# A nanobody against UPF0102 protein VP0448

A methionine stands out from a loop of the bacterial UPF0102 protein VP0448, the target here. Nearby lie an acidic loop and a strand bearing an arginine and a leucine.

Target sequence: MGLFSKRQIGNQYETLAKQYLQRQGLRFLDQNYLTKFGEIDLIFQQDETIVFVEVKYRKNDHFGSAAEMVTNAKMRKLIKTAQVWLSQQRTMNTIDYRFDVIAIHDSGRDINWIQNAISEG

Starting nanobody: QVQLQESGGGLVQAGGSLRLSCTTSGFTSRIYILSWFRQAPGEEREFVGAIRRTKGETDYADSVKGRFTISRDNAKNTFYLQMNSLKTEDTAVYYCAASSSVLQRGEEYYDYWGQGTQVTVSS

Predicted complex (target, then binder):
């Protein structure tokens, strides 16, 4: 009950990121996928590649490197969570995937899509 | 316009075989998965099997593994469901479907559907 305002703001920015990626031609697959290891905000497909998306947002514009601040611990959680999601899909073979970041600034007026922002290796 | 049309349905005795065909047209390069689903009266539509359009990899529901085989003939824009060792439980309307998703098991991933063909397996 007490997280009403922050949850609503996060939902708005996730909706903006979702709409942005759909306008770029990506196919929406899933959102807010939660496991004991962590959560993935959005899951899309571009061509034959699965795209796991982290949405980040800030109220102002003086933190241009915010999209680069995925800690090693957060990265490991995202990878584990993605692997759980992939295993549940029972794909026919090895499927290509990547991790992208959508950074939203200026109350939604500035959307920055950073492809391959998180690597496994 | 993407179109799919099933054919080959009919009445067959248990233990028998039947081959369904799905003729396709209007496909773009972004159609990746071709699939068969079925729906018995009063039931939800269920996944039967799929084939990846380019690589030919297949996936089958556990209930049909070893009995059903999906194949394709790209020259004829047709893919097939060969059904062997049929059981009365296989009685259903069979649909072919196509998807731009790389995921194959949920009907929600499929953008295009045929009209269906009835398969009836008698004891």
């Amino acid at each position: 009950m007490g997280l009403f305002s922050k949850r609503q703001i996060g939902n708005q920015y996730e909706t903006l990121a979702k709409q942005y990626l759909q306008r770029q031609g990506l196919r929406f697959l899933d959102q807010n996928y939660l496991t004991k290891f962590g959560e993935i905000d959005l899951i899309f497909q571009q061509d034959e590649t699965i795209v796991f998306v982290e949405v980040k947002y800030r109220k102002n514009d003086h933190f241009g490197s915010a999209a680069e601040m995925v800690t090693n611990a957060k990265m490991r959680k995202l990878i584990k969570t993605a692997q759980v999601w992939l295993s549940q899909q029972r794909t026919m073979n090895t499927i290509d995937y990547r991790f992208d970041v959508i950074a939203i600034h200026d109350s939604g007026r500035d959307i920055n899509w950073i492809q391959n922002a998180i690597s496994e290796g | 316009q993407v179109q799919l049309q099933e054919s080959g349905g009919g009445l067959v005795q248990a233990g028998g075989s039947l081959r369904l065909s799905c003729t396709t047209s209007g496909f773009t390069s972004r159609i990746y998965i071709l699939s068969w689903f079925r729906q018995a009266p009063g039931e939800e539509r269920e996944f039967v099997g799929a084939i990846r359009r380019t690589k030919g990899e297949t996936d089958y529901a556990d209930s049909v593994k070893g009995r059903f085989t999906i194949s394709r003939d790209n020259a004829k824009n047709t893919f097939y469901l060969q059904m062997n060792s049929l059981k009365t439980e296989d009685t259903a309307v069979y649909y072919c479907a196509a998807s731009s998703s790389v995921l194959q098991r949920g009907e929600e991933y499929y953008d295009y559907w045929g009209q269906g063909t009835q398969v009836t397996v008698s004891s």

All structures and binding effects here are model predictions, so experiments might show something different. Residues are numbered sequentially along each chain, without an antibody scheme. Each mutant edits the working design, the best nanobody so far, in its binding loops, CDR1 to CDR3.

## The methionine loop and the arginine strand

What does E57Y do in CDR2?

Result: The mutant is predicted to bind more weakly. Glu57 lies against target Met92 and Asn93 and hydrogen-bonds to the latter. The tyrosine cannot be placed reliably, so loss of those contacts is only a possible explanation.

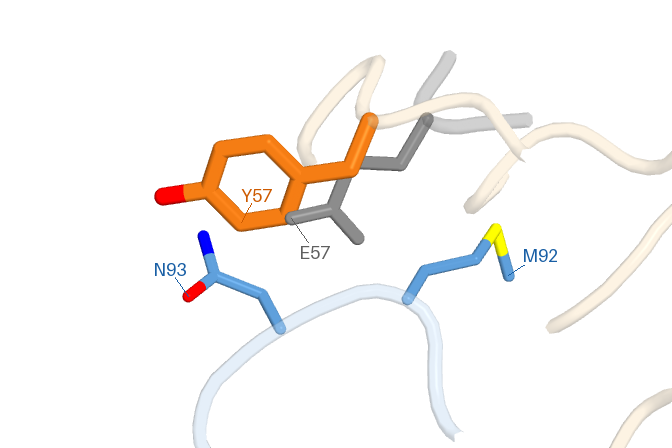
E57Y beside target Met92 and Asn93, with the old side chain gray, the new one orange and target residues blue. Only one of the repeated predictions is pictured each time, with dashes for its possible hydrogen bonds; a bond that most other predictions lack is treated as absent in the text.

How does A50V+S101W, spanning CDR2 and CDR3, fare?

Result: It is predicted to bind better and becomes the working design. Val50 rests on target Met92, which alanine only grazed. Trp101 gives up serine's hydrogen bond to target Gln45 but covers Leu29 as well as Arg27, while binder Asp111 loses its salt bridge to Arg27. Added nonpolar contact may explain the gain, though neither edit can be credited alone.

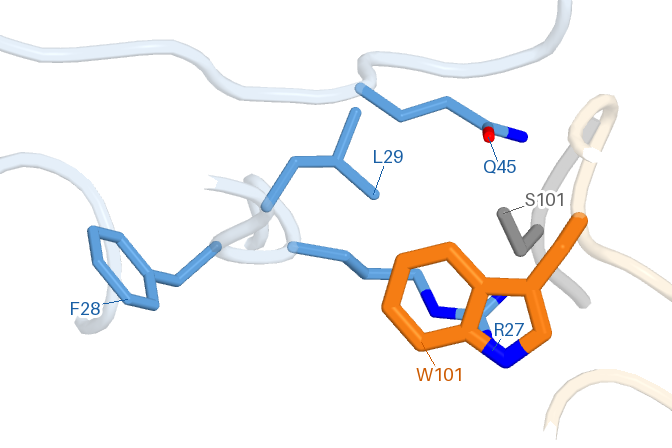
S101W with target Arg27, Phe28, Leu29 and Gln45.

What follows from V50A+Q104V?

Result: This is a predicted gain, and both edits are carried forward. Binder position 50 returns to alanine and draws back from target Met92. In CDR3, Val104 contacts that methionine, giving up glutamine's hydrogen bond to the target Arg90 backbone. A compact hydrophobe plausibly suits Met92, but the edits' effects are not separated.

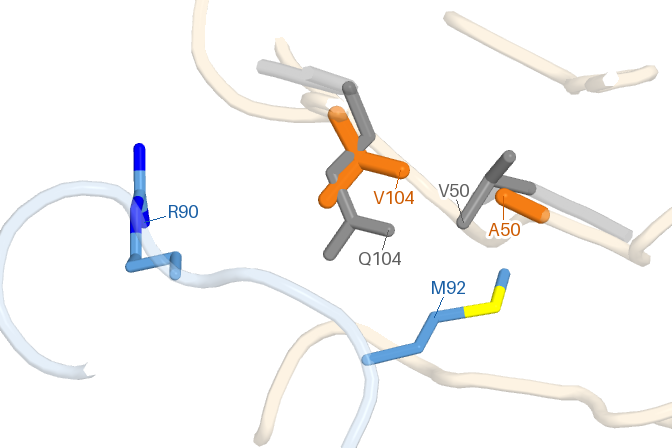
V50A+Q104V with target Arg90 and Met92.

What about S100K in CDR3?

Result: It is predicted to weaken binding. The backbone hydrogen bonds to target Arg27 and Gln45 survive, but serine's side-chain bond to Arg27 gives way to simple contact. Lysine's positive charge may also be unwelcome beside arginine.

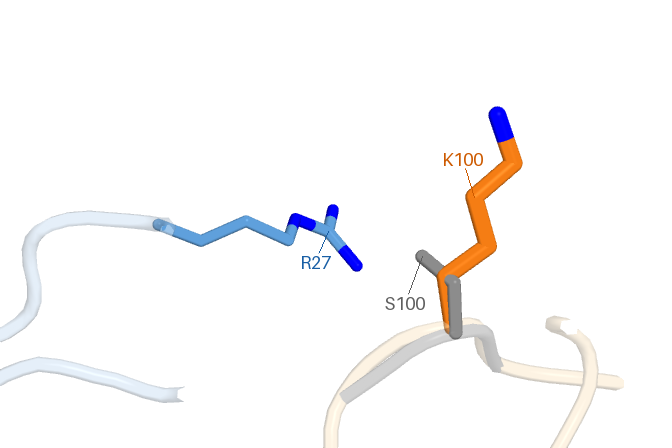
S100K with target Arg27.

How does E57L affect binding?

Result: The mutant is expected to be a weaker binder. Glu57 hydrogen-bonds to the target backbone at Asn93 and Thr94 and to the Thr94 side chain. Leucine's side chain cannot make such bonds and only brushes Met92 and Thr94.

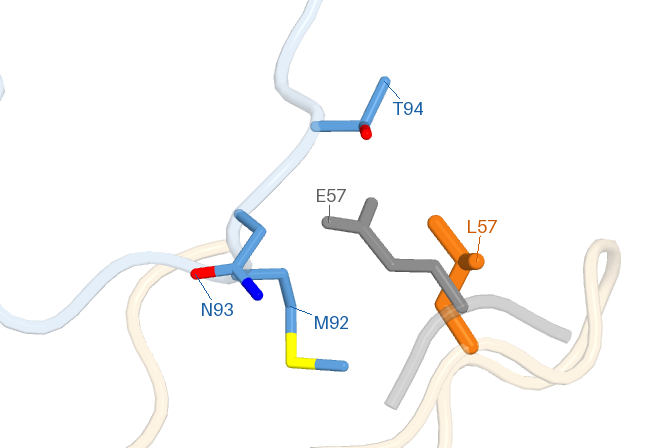
E57L with target Met92, Asn93 and Thr94.

What happens with A50I?

Result: The predicted loss is large. Isoleucine reaches target Met92, but binder Arg52 loses contact with target Ile95, and binder Glu57 loses its bond to the Thr94 backbone. Valine here was part of a favorable pair, so isoleucine may exceed the room available.

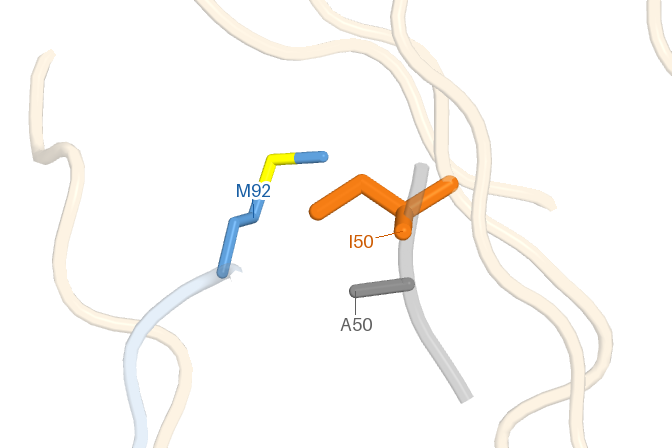
A50I with target Met92.

What does R52S change in CDR2?

Result: The mutant is predicted to bind more tightly and becomes the working design. Serine keeps contact with target Met92, while giving up arginine's salt bridge to Glu48 and contacts with Thr94 and Ile95. Binder Thr54 now hydrogen-bonds to Glu48, and binder Ile33 settles against Met92. The smaller residue may let its neighbors fit more closely.

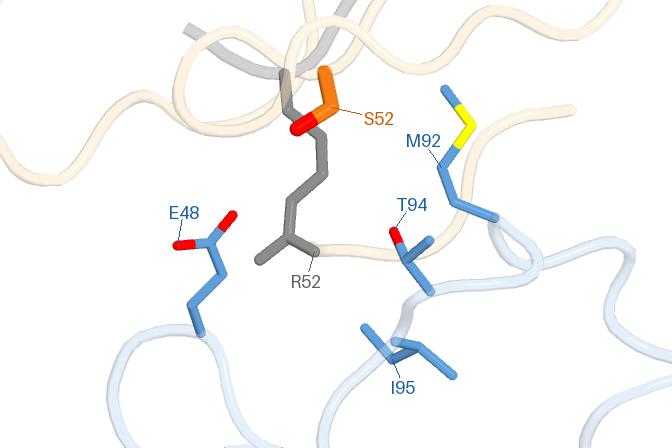
R52S with target Glu48, Met92, Thr94 and Ile95.

## The hydrophobic patch and the flanking loops

How does L103K in CDR3 fare?

Result: It is predicted to bind far worse. Leu103 sits against target Leu29 and Trp85, whereas lysine hydrogen-bonds to Gln89 instead. That polar bond seems a poor exchange for covering a nonpolar patch.

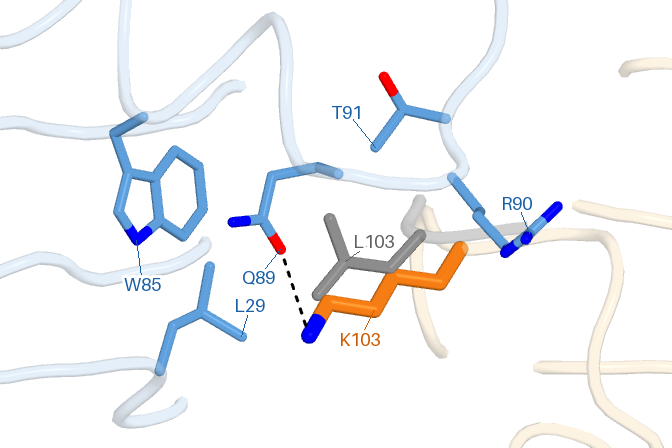
L103K with target Leu29, Trp85 and Gln89.

What is the effect of K55R+E57L?

Result: The pair gives a large predicted loss. Arg55 preserves lysine's salt bridge to target Asp96 and its bond to the Thr94 backbone, while Leu57 loses glutamate's hydrogen bonds. E57L was unfavorable alone in an earlier working design, making it the likelier cause, though K55R may contribute.

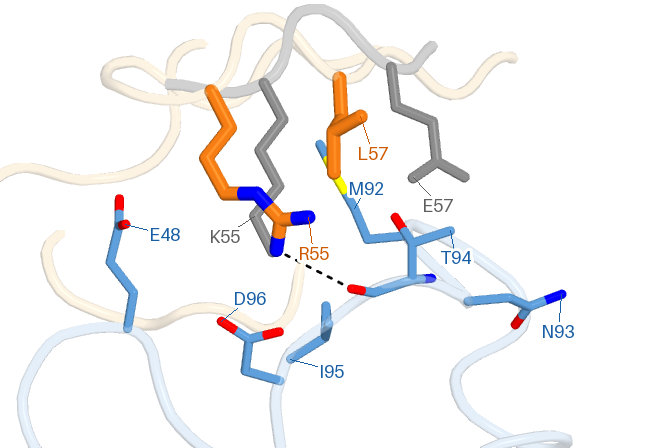
K55R+E57L with target Glu48 and the stretch from Met92 to Asp96.

And E57S+W101D?

Result: This mutant is expected to be a much weaker binder. Ser57 retains only a hydrogen bond to target Thr94. Asp101 forms a salt bridge with target Arg27 but leaves Leu29. The new charge pair apparently cannot offset what the shorter side chains give up, and each edit's share is unknown.

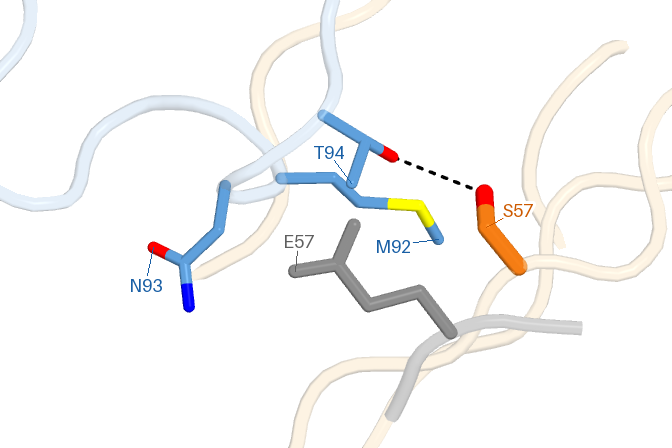
E57S with target Met92, Asn93 and Thr94.

What does Y32M do in CDR1?

Result: It is predicted to weaken binding greatly. Tyr32 lies against target Asp47 and Glu48, perhaps offering a broad, rigid surface that flexible methionine lacks. The methionine's position is uncertain, so this explanation is tentative.

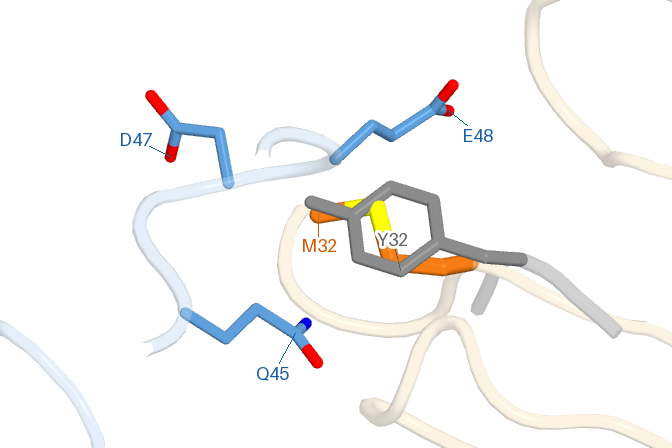
Y32M with target Gln45, Asp47 and Glu48.

How does E57N compare with the working design?

Result: It is predicted to bind worse. Asparagine only skims target Met92, Asn93 and Thr94, and binder Lys55 loses its bond to the Thr94 backbone. Polarity alone seems insufficient without glutamate's reach or charge.

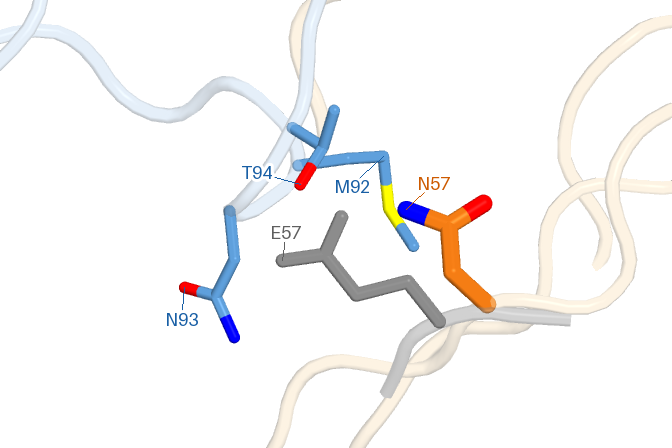
E57N with target Met92, Asn93 and Thr94.

## The strand surface and the methionine's neighbors

What comes of S100N?

Result: The edit brings a predicted loss. Like lysine, asparagine keeps the backbone bonds to target Arg27 and Gln45 but lacks serine's side-chain bond to Arg27. A small hydroxyl group appears to fit this position better.

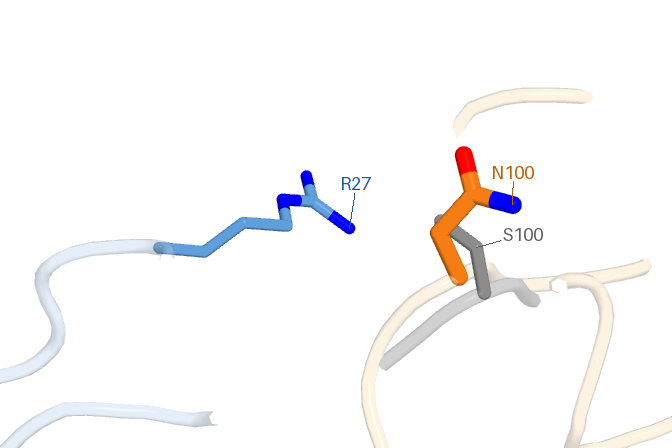
S100N with target Arg27.

What about V102I in CDR3?

Result: The mutant is predicted to bind more weakly. Both residues make a backbone hydrogen bond to target Gln45 and nestle among the target's Gln45, Glu48, Ile50 and Ile95. These unchanged contacts do not explain the loss, though space may be tight.

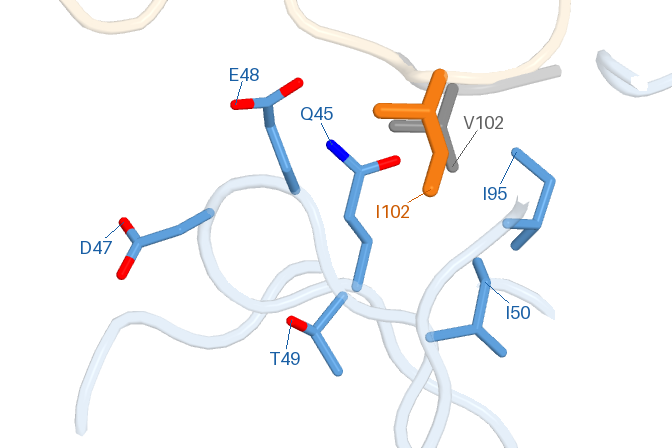
V102I with target Gln45, Glu48, Ile50 and Ile95.

What does I33E do in CDR1?

Result: Binding is predicted to be far weaker. Glutamate gains a salt bridge to target Arg90 but abandons isoleucine's contact with Met92, and binder Val104 also parts from that methionine. Nonpolar cover of Met92 seems worth more than the charge pair.

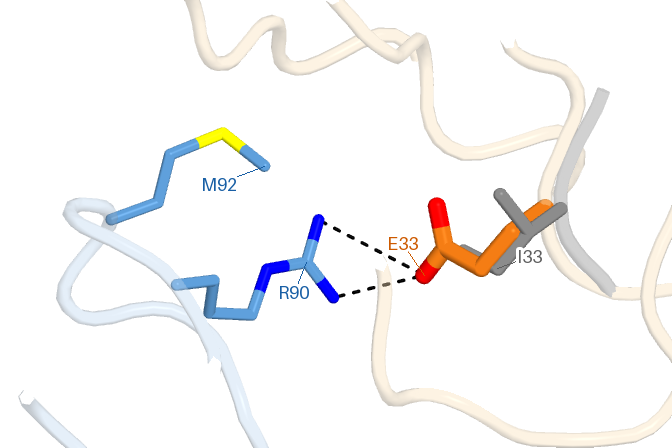
I33E with target Arg90 and Met92.

How does S100N+V102I fare?

Result: The combination is predicted to bind much worse. Asn100 touches target Arg27 without serine's side-chain bond, and Ile102 additionally reaches target Thr49. Binder Lys55 and Glu57 lose bonds to the target backbone at Thr94 and Asn93, respectively. Each edit is unfavorable alone, and together they may shift how the nanobody sits.

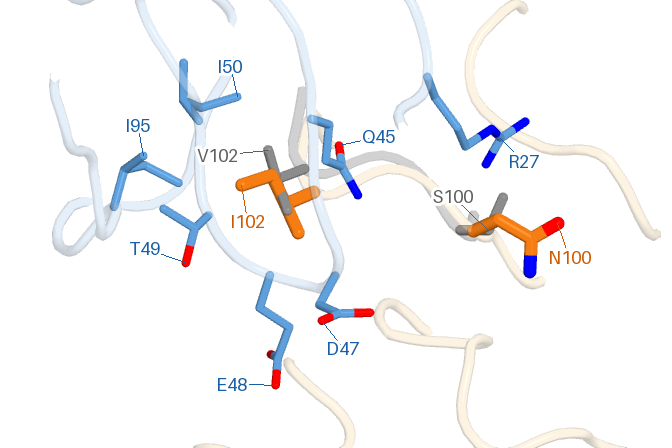
S100N+V102I with target Arg27, Gln45, Glu48, Thr49, Ile50 and Ile95.

## The whole interface

The best design carries R52S+S101W+Q104V. It is predicted to bind far better than the start, with moderate confidence in the modelled interface.

Its sequence: QVQLQESGGGLVQAGGSLRLSCTTSGFTSRIYILSWFRQAPGEEREFVGAISRTKGETDYADSVKGRFTISRDNAKNTFYLQMNSLKTEDTAVYYCAASSWVLVRGEEYYDYWGQGTQVTVSS

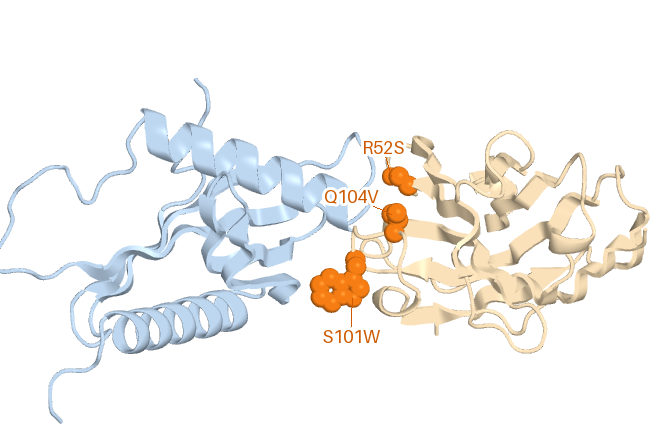
The whole complex, with the target pale blue, the binder pale orange and side chains that differ from the start as orange spheres.

Around target Met92, the predictions favor nonpolar cover from binder Ile33 and Val104, with small residues at binder positions 50 and 52. Along the same target loop, binder Glu57 supplies hydrogen bonds that no tested replacement matches, and binder Lys55 pairs with target Asp96. The binder's Tyr32 and Thr54 meet the acidic loop with an aromatic ring and a hydrogen bond.

In CDR3, the predictions favor serine at 100 to bond with target Arg27, tryptophan at 101 across Arg27 and Leu29, compact valine at 102, and leucine at 103 against Leu29 and Trp85. They disfavor extra bulk at binder positions 100 and 102, isoleucine at 50, and charged replacements for hydrophobic contacts, even when a new salt bridge or hydrogen bond forms.